The target is an ACT domain-containing protein from Candidatus Micrarchaeota.

Target sequence: MKELTIFAEDRVGLLAKISNKLSEKKININYISAESIGGTAVIHLVVKDAEKVKRVLEEAGFLTAVSDVLVLKLTDRPGEMGTVAAILAFKGVNIRSVYSLEKKGKGGIFAFKVDDIKKAKEAVRSYVYTGMD

Starting binder sequence: MTSAERRFKDAEELIVKDNIEKNPENRDLGEELLRIIENGFSPGYSEEEFEKEHRRLKRKLEKKREDPGIQELMMLLKLLYRVVKHMYKRRRRQ

This is the structural model for those sequences.
């Protein structure tokens, strides 16, 4: 799983244009968020085939970045997020951001942006989610 | 800086680095943009100095505006300016 970030001028119909282009190529989006900062749209996608999505969107004229993201499945038990954060801190891994991808059953799926993806994945391997479609 | 501003900064730096790798003839301009990104988001960095750096790089890029790699840097600089100016305005209200 990778995160793809899209930059554009914020204008009417931007998200629809992106969604239509990806649908034309039969690309499934597991997560999308969009925000505007000073008239600049910043859109984040979590996708399986980030290099294909990057090519599709660049052909459509969008600026894109691909970055690593760690997708973890956490239970609803109190303190489990704190436990994962403590493990990563003990191993010297900095968490840059965390966001929710979905709630499913008794657990949640979360994306972690970290400074060392290989070390993070090893440290929290038992939490790694592999069922993203 | 907000989480959104952090994510923008990190992603923009990745795009500029990719641009430098694909367009080594324009390396100096891409590296100048990386410095402006870092300075614009630095606590205590002068808004007046950011504006000066922005104008200087914008003029350099405009001289080569037919180059697709330069066109990408020009768009990145434009988007950066909007985000950084928004950040300064937000900081003044806090």
């Amino acid at each position: 799983m990778k995160e793809l970030t899209i930059f554009a001028e914020d204008r009417v119909g931007l998200l629809a244009k992106i969604s239509n282009k990806l649908s034309e190529k039969k690309i499934n989006i597991n997560y999308i968020s969009a925000e505007s900062i000073g008239g600049t749209a910043v859109i984040h996608l979590v996708v399986k085939d980030a290099e294909k999505v990057k090519r599709v969107l660049e052909e459509a004229g969008f600026l894109t970045a691909v970055s690593d993201v760690l997708v973890l499945k956490l239970t609803d038990r109190p303190g489990e997020m704190g436990t994962v954060a403590a493990i990563l801190a003990f191993k010297g891994v900095n968490i840059r951001s965390v966001y929710s991808l979905e709630k499913k059953g008794k657990g949640g799926i979360f994306a972690f942006k970290v400074d060392d993806i290989k070390k993070a994945k090893e440290a929290v391997r038992s939490y790694v989610y592999t069922g993203m479609d | 800086m907000t989480s959104a501003e952090r994510r923008f900064k990190d992603a923009e730096e990745l795009i500029v680095k990719d641009n430098i790798e694909k367009n080594p003839e324009n390396r100096d301009l891409g590296e100048e943009l990386l410095r402006i990104i870092e300075n614009g988001f630095s606590p205590g960095y002068s808004e007046e100095e950011f504006e000066k750096e922005h104008r200087r790089l914008k003029r350099k890029l405009e001289k080569k505006r037919e180059d697709p790699g330069i066109q990408e840097l020009m768009m990145l600089l434009k988007l950066l300016y909007r985000v950084v100016k928004h950040m300064y305005k937000r900081r003044r209200r806090q």

All structures and outcomes described here are computed predictions, and none has been checked by experiment.

## Variant 1: Ile15Asn

Ile15Asn yields a binder predicted to grip the target less firmly than the starting design. Ile15, in the binder's first helix, rests against target Phe7, Leu63, Thr64 and Ala65, whereas Asn15 cannot be placed with confidence. A small polar amide is probably a poor match for this largely nonpolar patch. Ile15 stays.

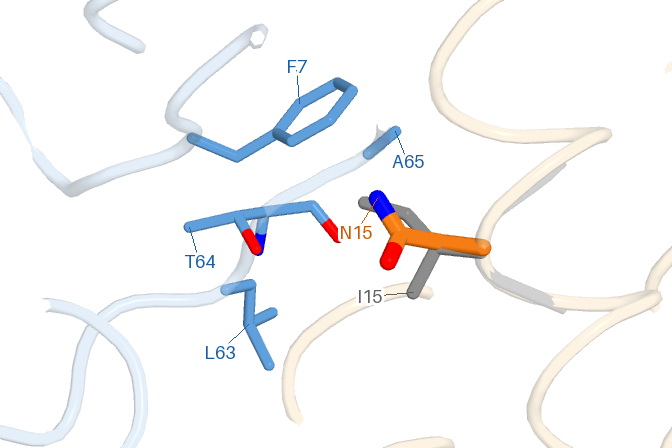
Ile15Asn beside target Phe7, Leu63, Thr64 and Ala65, with the old side chain gray, the new one orange and target residues blue. These views use one predicted model apiece and draw its polar contacts as dashes; the description keeps to bonds found in a majority of the models.

## Variant 2: Phe8Leu

In the Phe8Leu variant, predicted binding is about as strong as in the working design, still the starting sequence. Leucine keeps the first helix's contact with target Phe7 and adds target Ile37 and Val42. Elsewhere, binder Leu14 reaches target Ser67, while binder Ala4 leaves target Ile37 and binder Arg6 moves away from the like-charged target Arg96. These shifts may offset one another, and Phe8 remains.

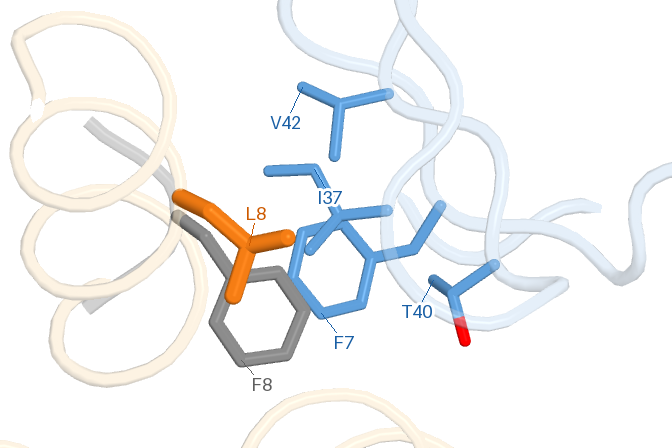
Phe8Leu with target Phe7, Ile37, Thr40 and Val42.

## Variant 3: Ala4Arg

Ala4Arg is probably indistinguishable from the working design in predicted affinity. Near the start of the first helix, alanine touches target Ile37; arginine instead lies against target Glu35 and hydrogen-bonds to the backbone of target Ser36. Binder Arg6 again moves away from target Arg96, and binder Val83 loses target Thr40. The exchange brings no evident net benefit and is not kept.

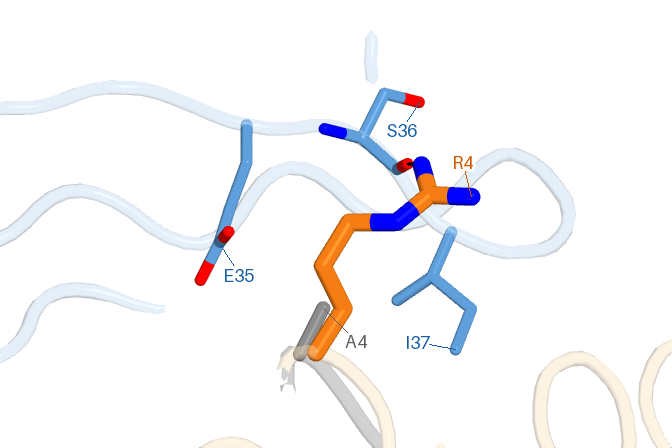
Ala4Arg with target Glu35, Ser36 and Ile37.

## Variant 4: Leu14Ile

Leu14Ile gives a binder expected to hold the target more firmly than the working design. Both side chains meet target Ala65, but a salt bridge now forms between binder Asp18, one helical turn away, and target Lys54. Isoleucine branches closer to the backbone and may seat the first helix in a way that favors this pair. Ile14 joins the working design.

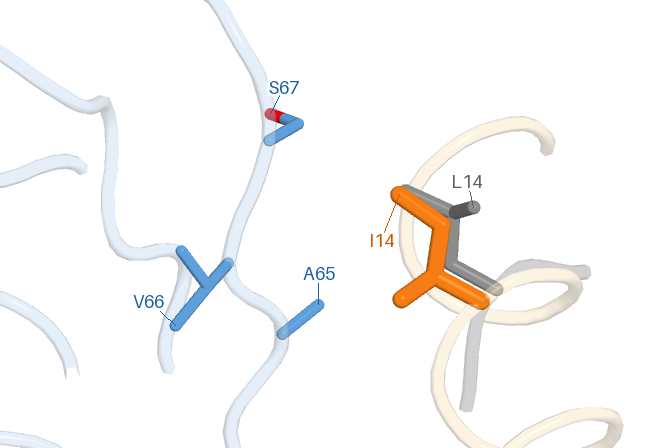
Leu14Ile with target Ala65, Val66 and Ser67.

## Variant 5: Asp10Ile

With Asp10Ile, the modelled association is weaker than in the working design. Asp10, in the first helix, forms a salt bridge with target Arg96. Isoleucine still touches that arginine but cannot balance its charge, which likely accounts for the loss. Asp10 is retained.

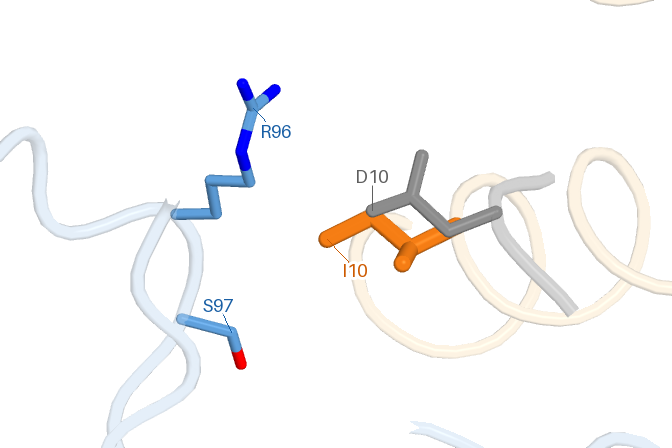
Asp10Ile with target Arg96 and Ser97.

## Variant 6: Lys78Arg

For Lys78Arg, the prediction is little different from that for the working design. Both residues extend from the binder's fourth helix to form a salt bridge with target Glu9, so either positive group seems adequate. Lys78 stays.

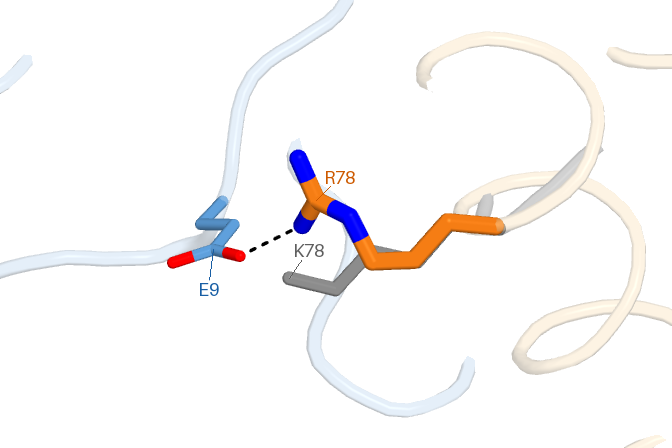
Lys78Arg with target Glu9.

## Variant 7: Leu79His

Leu79His yields a binder predicted to grip more firmly than the working design. Leucine, in the fourth helix, contacts target Phe7 and Thr40. Histidine gives up Phe7, lies against target Ala8, Glu9 and Thr40, and hydrogen-bonds to Thr40. Its ring offers both a flat surface and polar nitrogens, which plausibly suits this partly polar site better than a hydrocarbon does. His79 is carried forward.

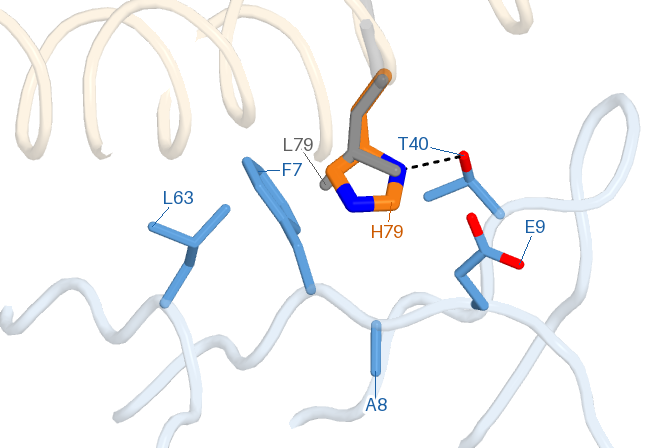
Leu79His with target Phe7, Ala8, Glu9, Thr40 and Leu63.

## Variant 8: Arg7His

In the Arg7His variant, computed binding roughly equals that of the working design. Arg7, in the first helix, forms salt bridges with target Glu3 and Glu35, hydrogen-bonds to target His44, and rests against His44 and target Tyr99. Histidine loses both salt bridges but preserves the rest, suggesting that these charge pairs add little net strength. Arg7 remains.

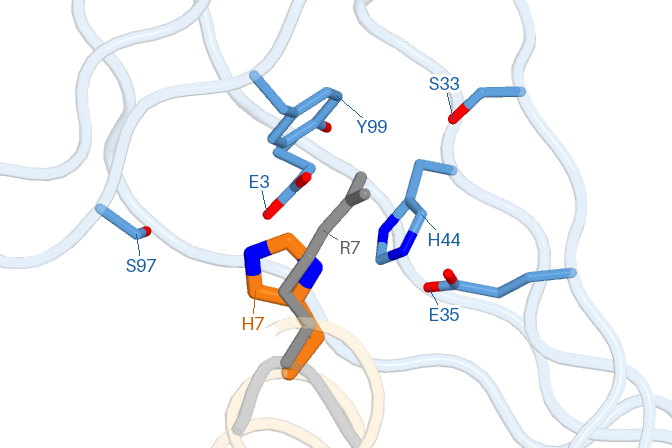
Arg7His with target Glu3, Ser33, Glu35, His44, Ser97 and Tyr99.

## Variant 9: Arg82Thr

Arg82Thr probably leaves predicted affinity where it stands in the working design. The fourth helix loses a salt bridge to target Glu9, and threonine instead meets the target loop at Gly38 and Gly39. Binder His79 also gains target Phe7, and binder Val83 gains target Thr40. These contacts may compensate, especially with binder Lys78 still available to pair with Glu9. The change is set aside.

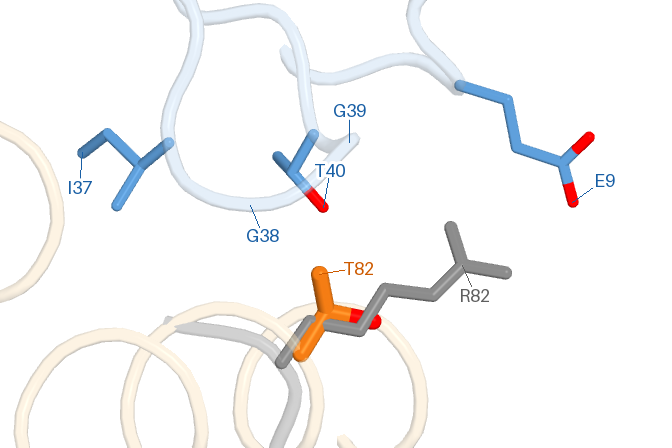
Arg82Thr with target Glu9, Ile37, Gly38, Gly39 and Thr40.

## Variant 10: Glu12Lys

Glu12Lys produces a binder predicted to hold the target far less firmly than the working design. Both side chains touch target Phe7 from the first helix, so the contacts do not explain the drop. Reversing the charge might disturb the binder's own electrostatics, but that is conjecture. Glu12 stays.

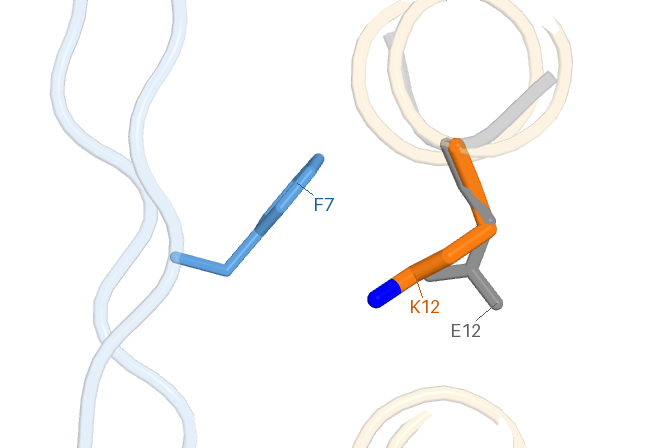
Glu12Lys with target Phe7.

## Variant 11: Met75Gln

With Met75Gln, binding is expected to be about as strong as in the working design. Methionine in the fourth helix sits against target Leu63, which the more polar glutamine only grazes. The contact may be dispensable because binder Ile15, Glu72 and Leu76 also border Leu63. Met75 is retained.

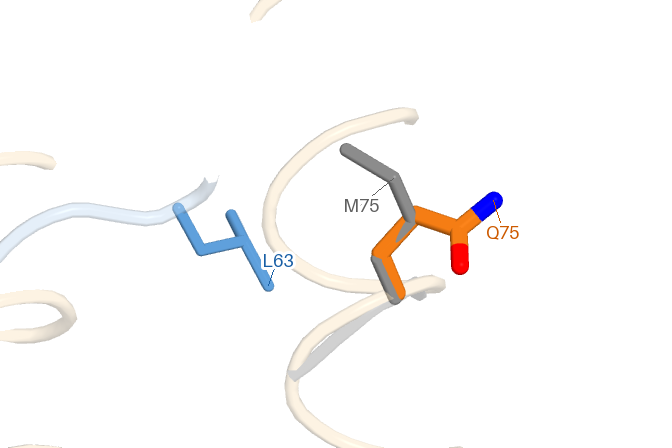
Met75Gln with target Leu63.

## Variant 12: His86Tyr

His86Tyr is probably on a par with the working design in modelled affinity. Both rings, late in the fourth helix, lie against target Ile37 and Gly38, and binder Glu5 gains a contact with Ile37. The larger ring appears to fit without adding much, and His86 stays.

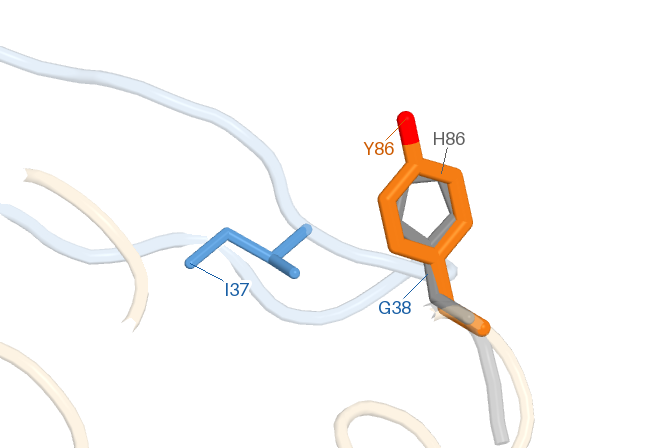
His86Tyr with target Ile37 and Gly38.

## Variant 13: His86Asn

His86Asn yields a binder whose predicted grip roughly matches that of the working design. Asparagine reaches the same target residues, Ile37 and Gly38. Together with the tyrosine result, this suggests that neither a ring nor a particular size is essential here. His86 again remains.

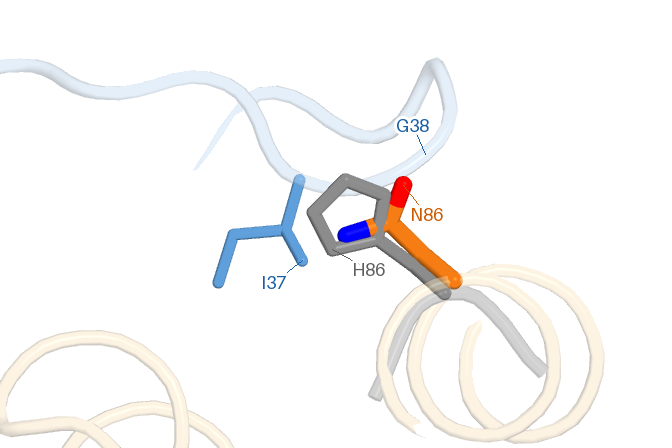
His86Asn with target Ile37 and Gly38.

## Variant 14: Ala11Pro

In the Ala11Pro variant, computed binding is about as strong as in the working design. Proline preserves alanine's contacts with target Thr5 and Phe7, perhaps because both are compact and nonpolar. Proline lacks a backbone amide hydrogen and often distorts helices, so its apparent tolerance within the first helix deserves caution. Ala11 is kept.

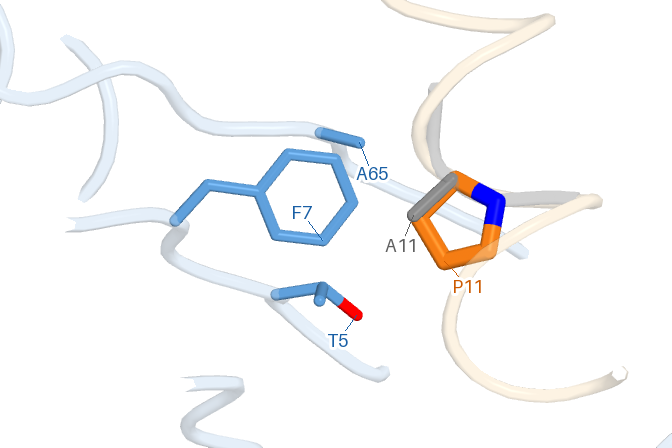
Ala11Pro with target Thr5, Phe7 and Ala65.

## Variant 15: Phe8Tyr

For Phe8Tyr, predicted affinity is probably no different from that of the working design. Tyrosine meets target Phe7 as phenylalanine does, and its hydroxyl finds no new target partner. Since leucine also serves, nonpolar bulk seems sufficient at this position. Phe8 stays.

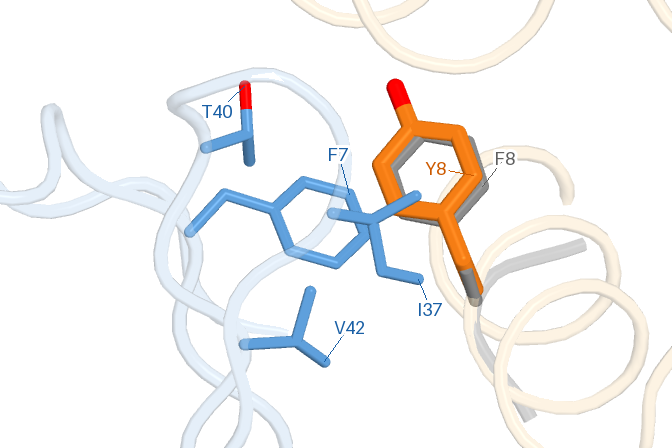
Phe8Tyr with target Phe7, Ile37, Thr40 and Val42.

## Variant 16: Ile15Met

Ile15Met gives a binder predicted to grip more firmly than the working design. Methionine covers the same target residues: Phe7, Leu63, Thr64 and Ala65. Elsewhere, binder His79 gains target Phe7, and binder Lys22 no longer lies near the like-charged target Lys54. The flexible chain may let the binder settle more closely while preserving the nonpolar character that asparagine lacks. Met15 enters the working design.

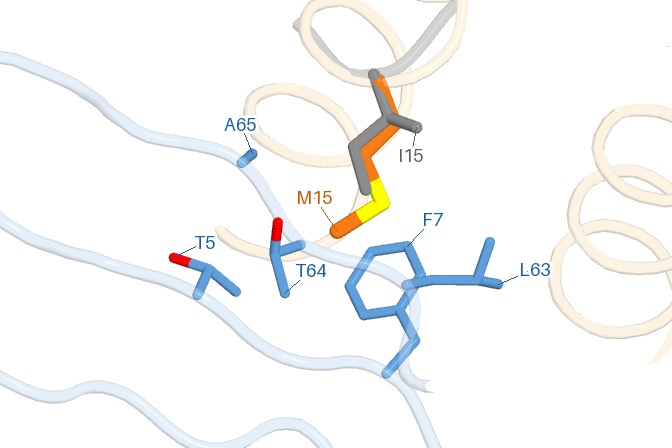
Ile15Met with target Thr5, Phe7, Leu63, Thr64 and Ala65.

## Variant 17: Arg7His with Met15 present

With Arg7His in this background, modelled binding is again about as strong as in the working design. Histidine replaces the salt bridge to target Glu3 with a hydrogen bond and still lies against target His44 and Tyr99. It loses the hydrogen bond to His44 and the contact with target Ser97, while binder Ala4 leaves target Ile37. Contact with the two target rings, common to both histidine variants, may matter more than charge. Arg7 is retained.

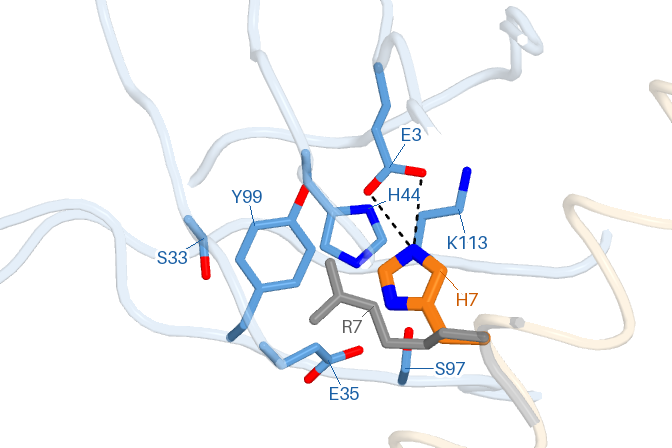
Arg7His with target Glu3, Ser33, Glu35, His44, Ser97, Tyr99 and Lys113.

## What the target wants from a binder

The best design combines Leu14Ile, Leu79His and Ile15Met. It is predicted to bind far more strongly than the starting design, with a confidently modelled interface.

Final binder sequence: MTSAERRFKDAEEIMVKDNIEKNPENRDLGEELLRIIENGFSPGYSEEEFEKEHRRLKRKLEKKREDPGIQELMMLLKHLYRVVKHMYKRRRRQ

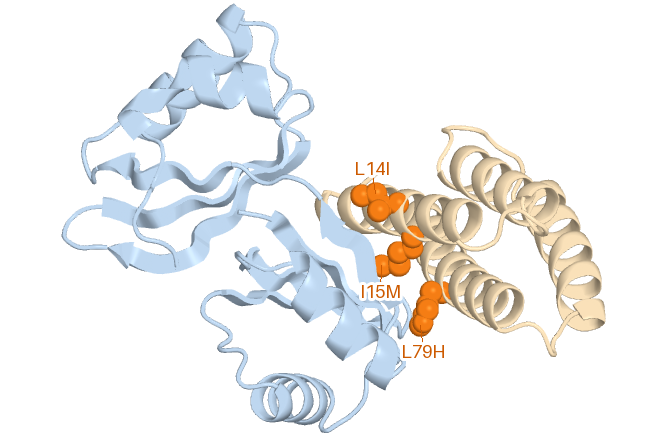
The final complex, with the target pale blue, the binder pale orange and side chains that differ from the start shown as orange spheres.

The predictions favor a binder whose first and fourth helices cover the target's strand surface around Phe7, Leu63 and Ala65. In the binder, position 15 calls for a nonpolar side chain, with methionine preferred to isoleucine, and position 14 does better with isoleucine than leucine. Position 79 favors histidine, which combines close contact with a hydrogen bond to target Thr40. Position 10 favors a negative charge opposite target Arg96, and the salt bridge from binder Asp18 to target Lys54 may also help.

Binder positions 4, 7, 8, 11, 75, 78, 82 and 86 tolerate the single changes tried without a clear predicted gain, so extra contacts alone do not ensure improvement. The changes the predictions argue against are asparagine at position 15, isoleucine in place of the charge at position 10 and, most strongly, lysine in place of Glu12.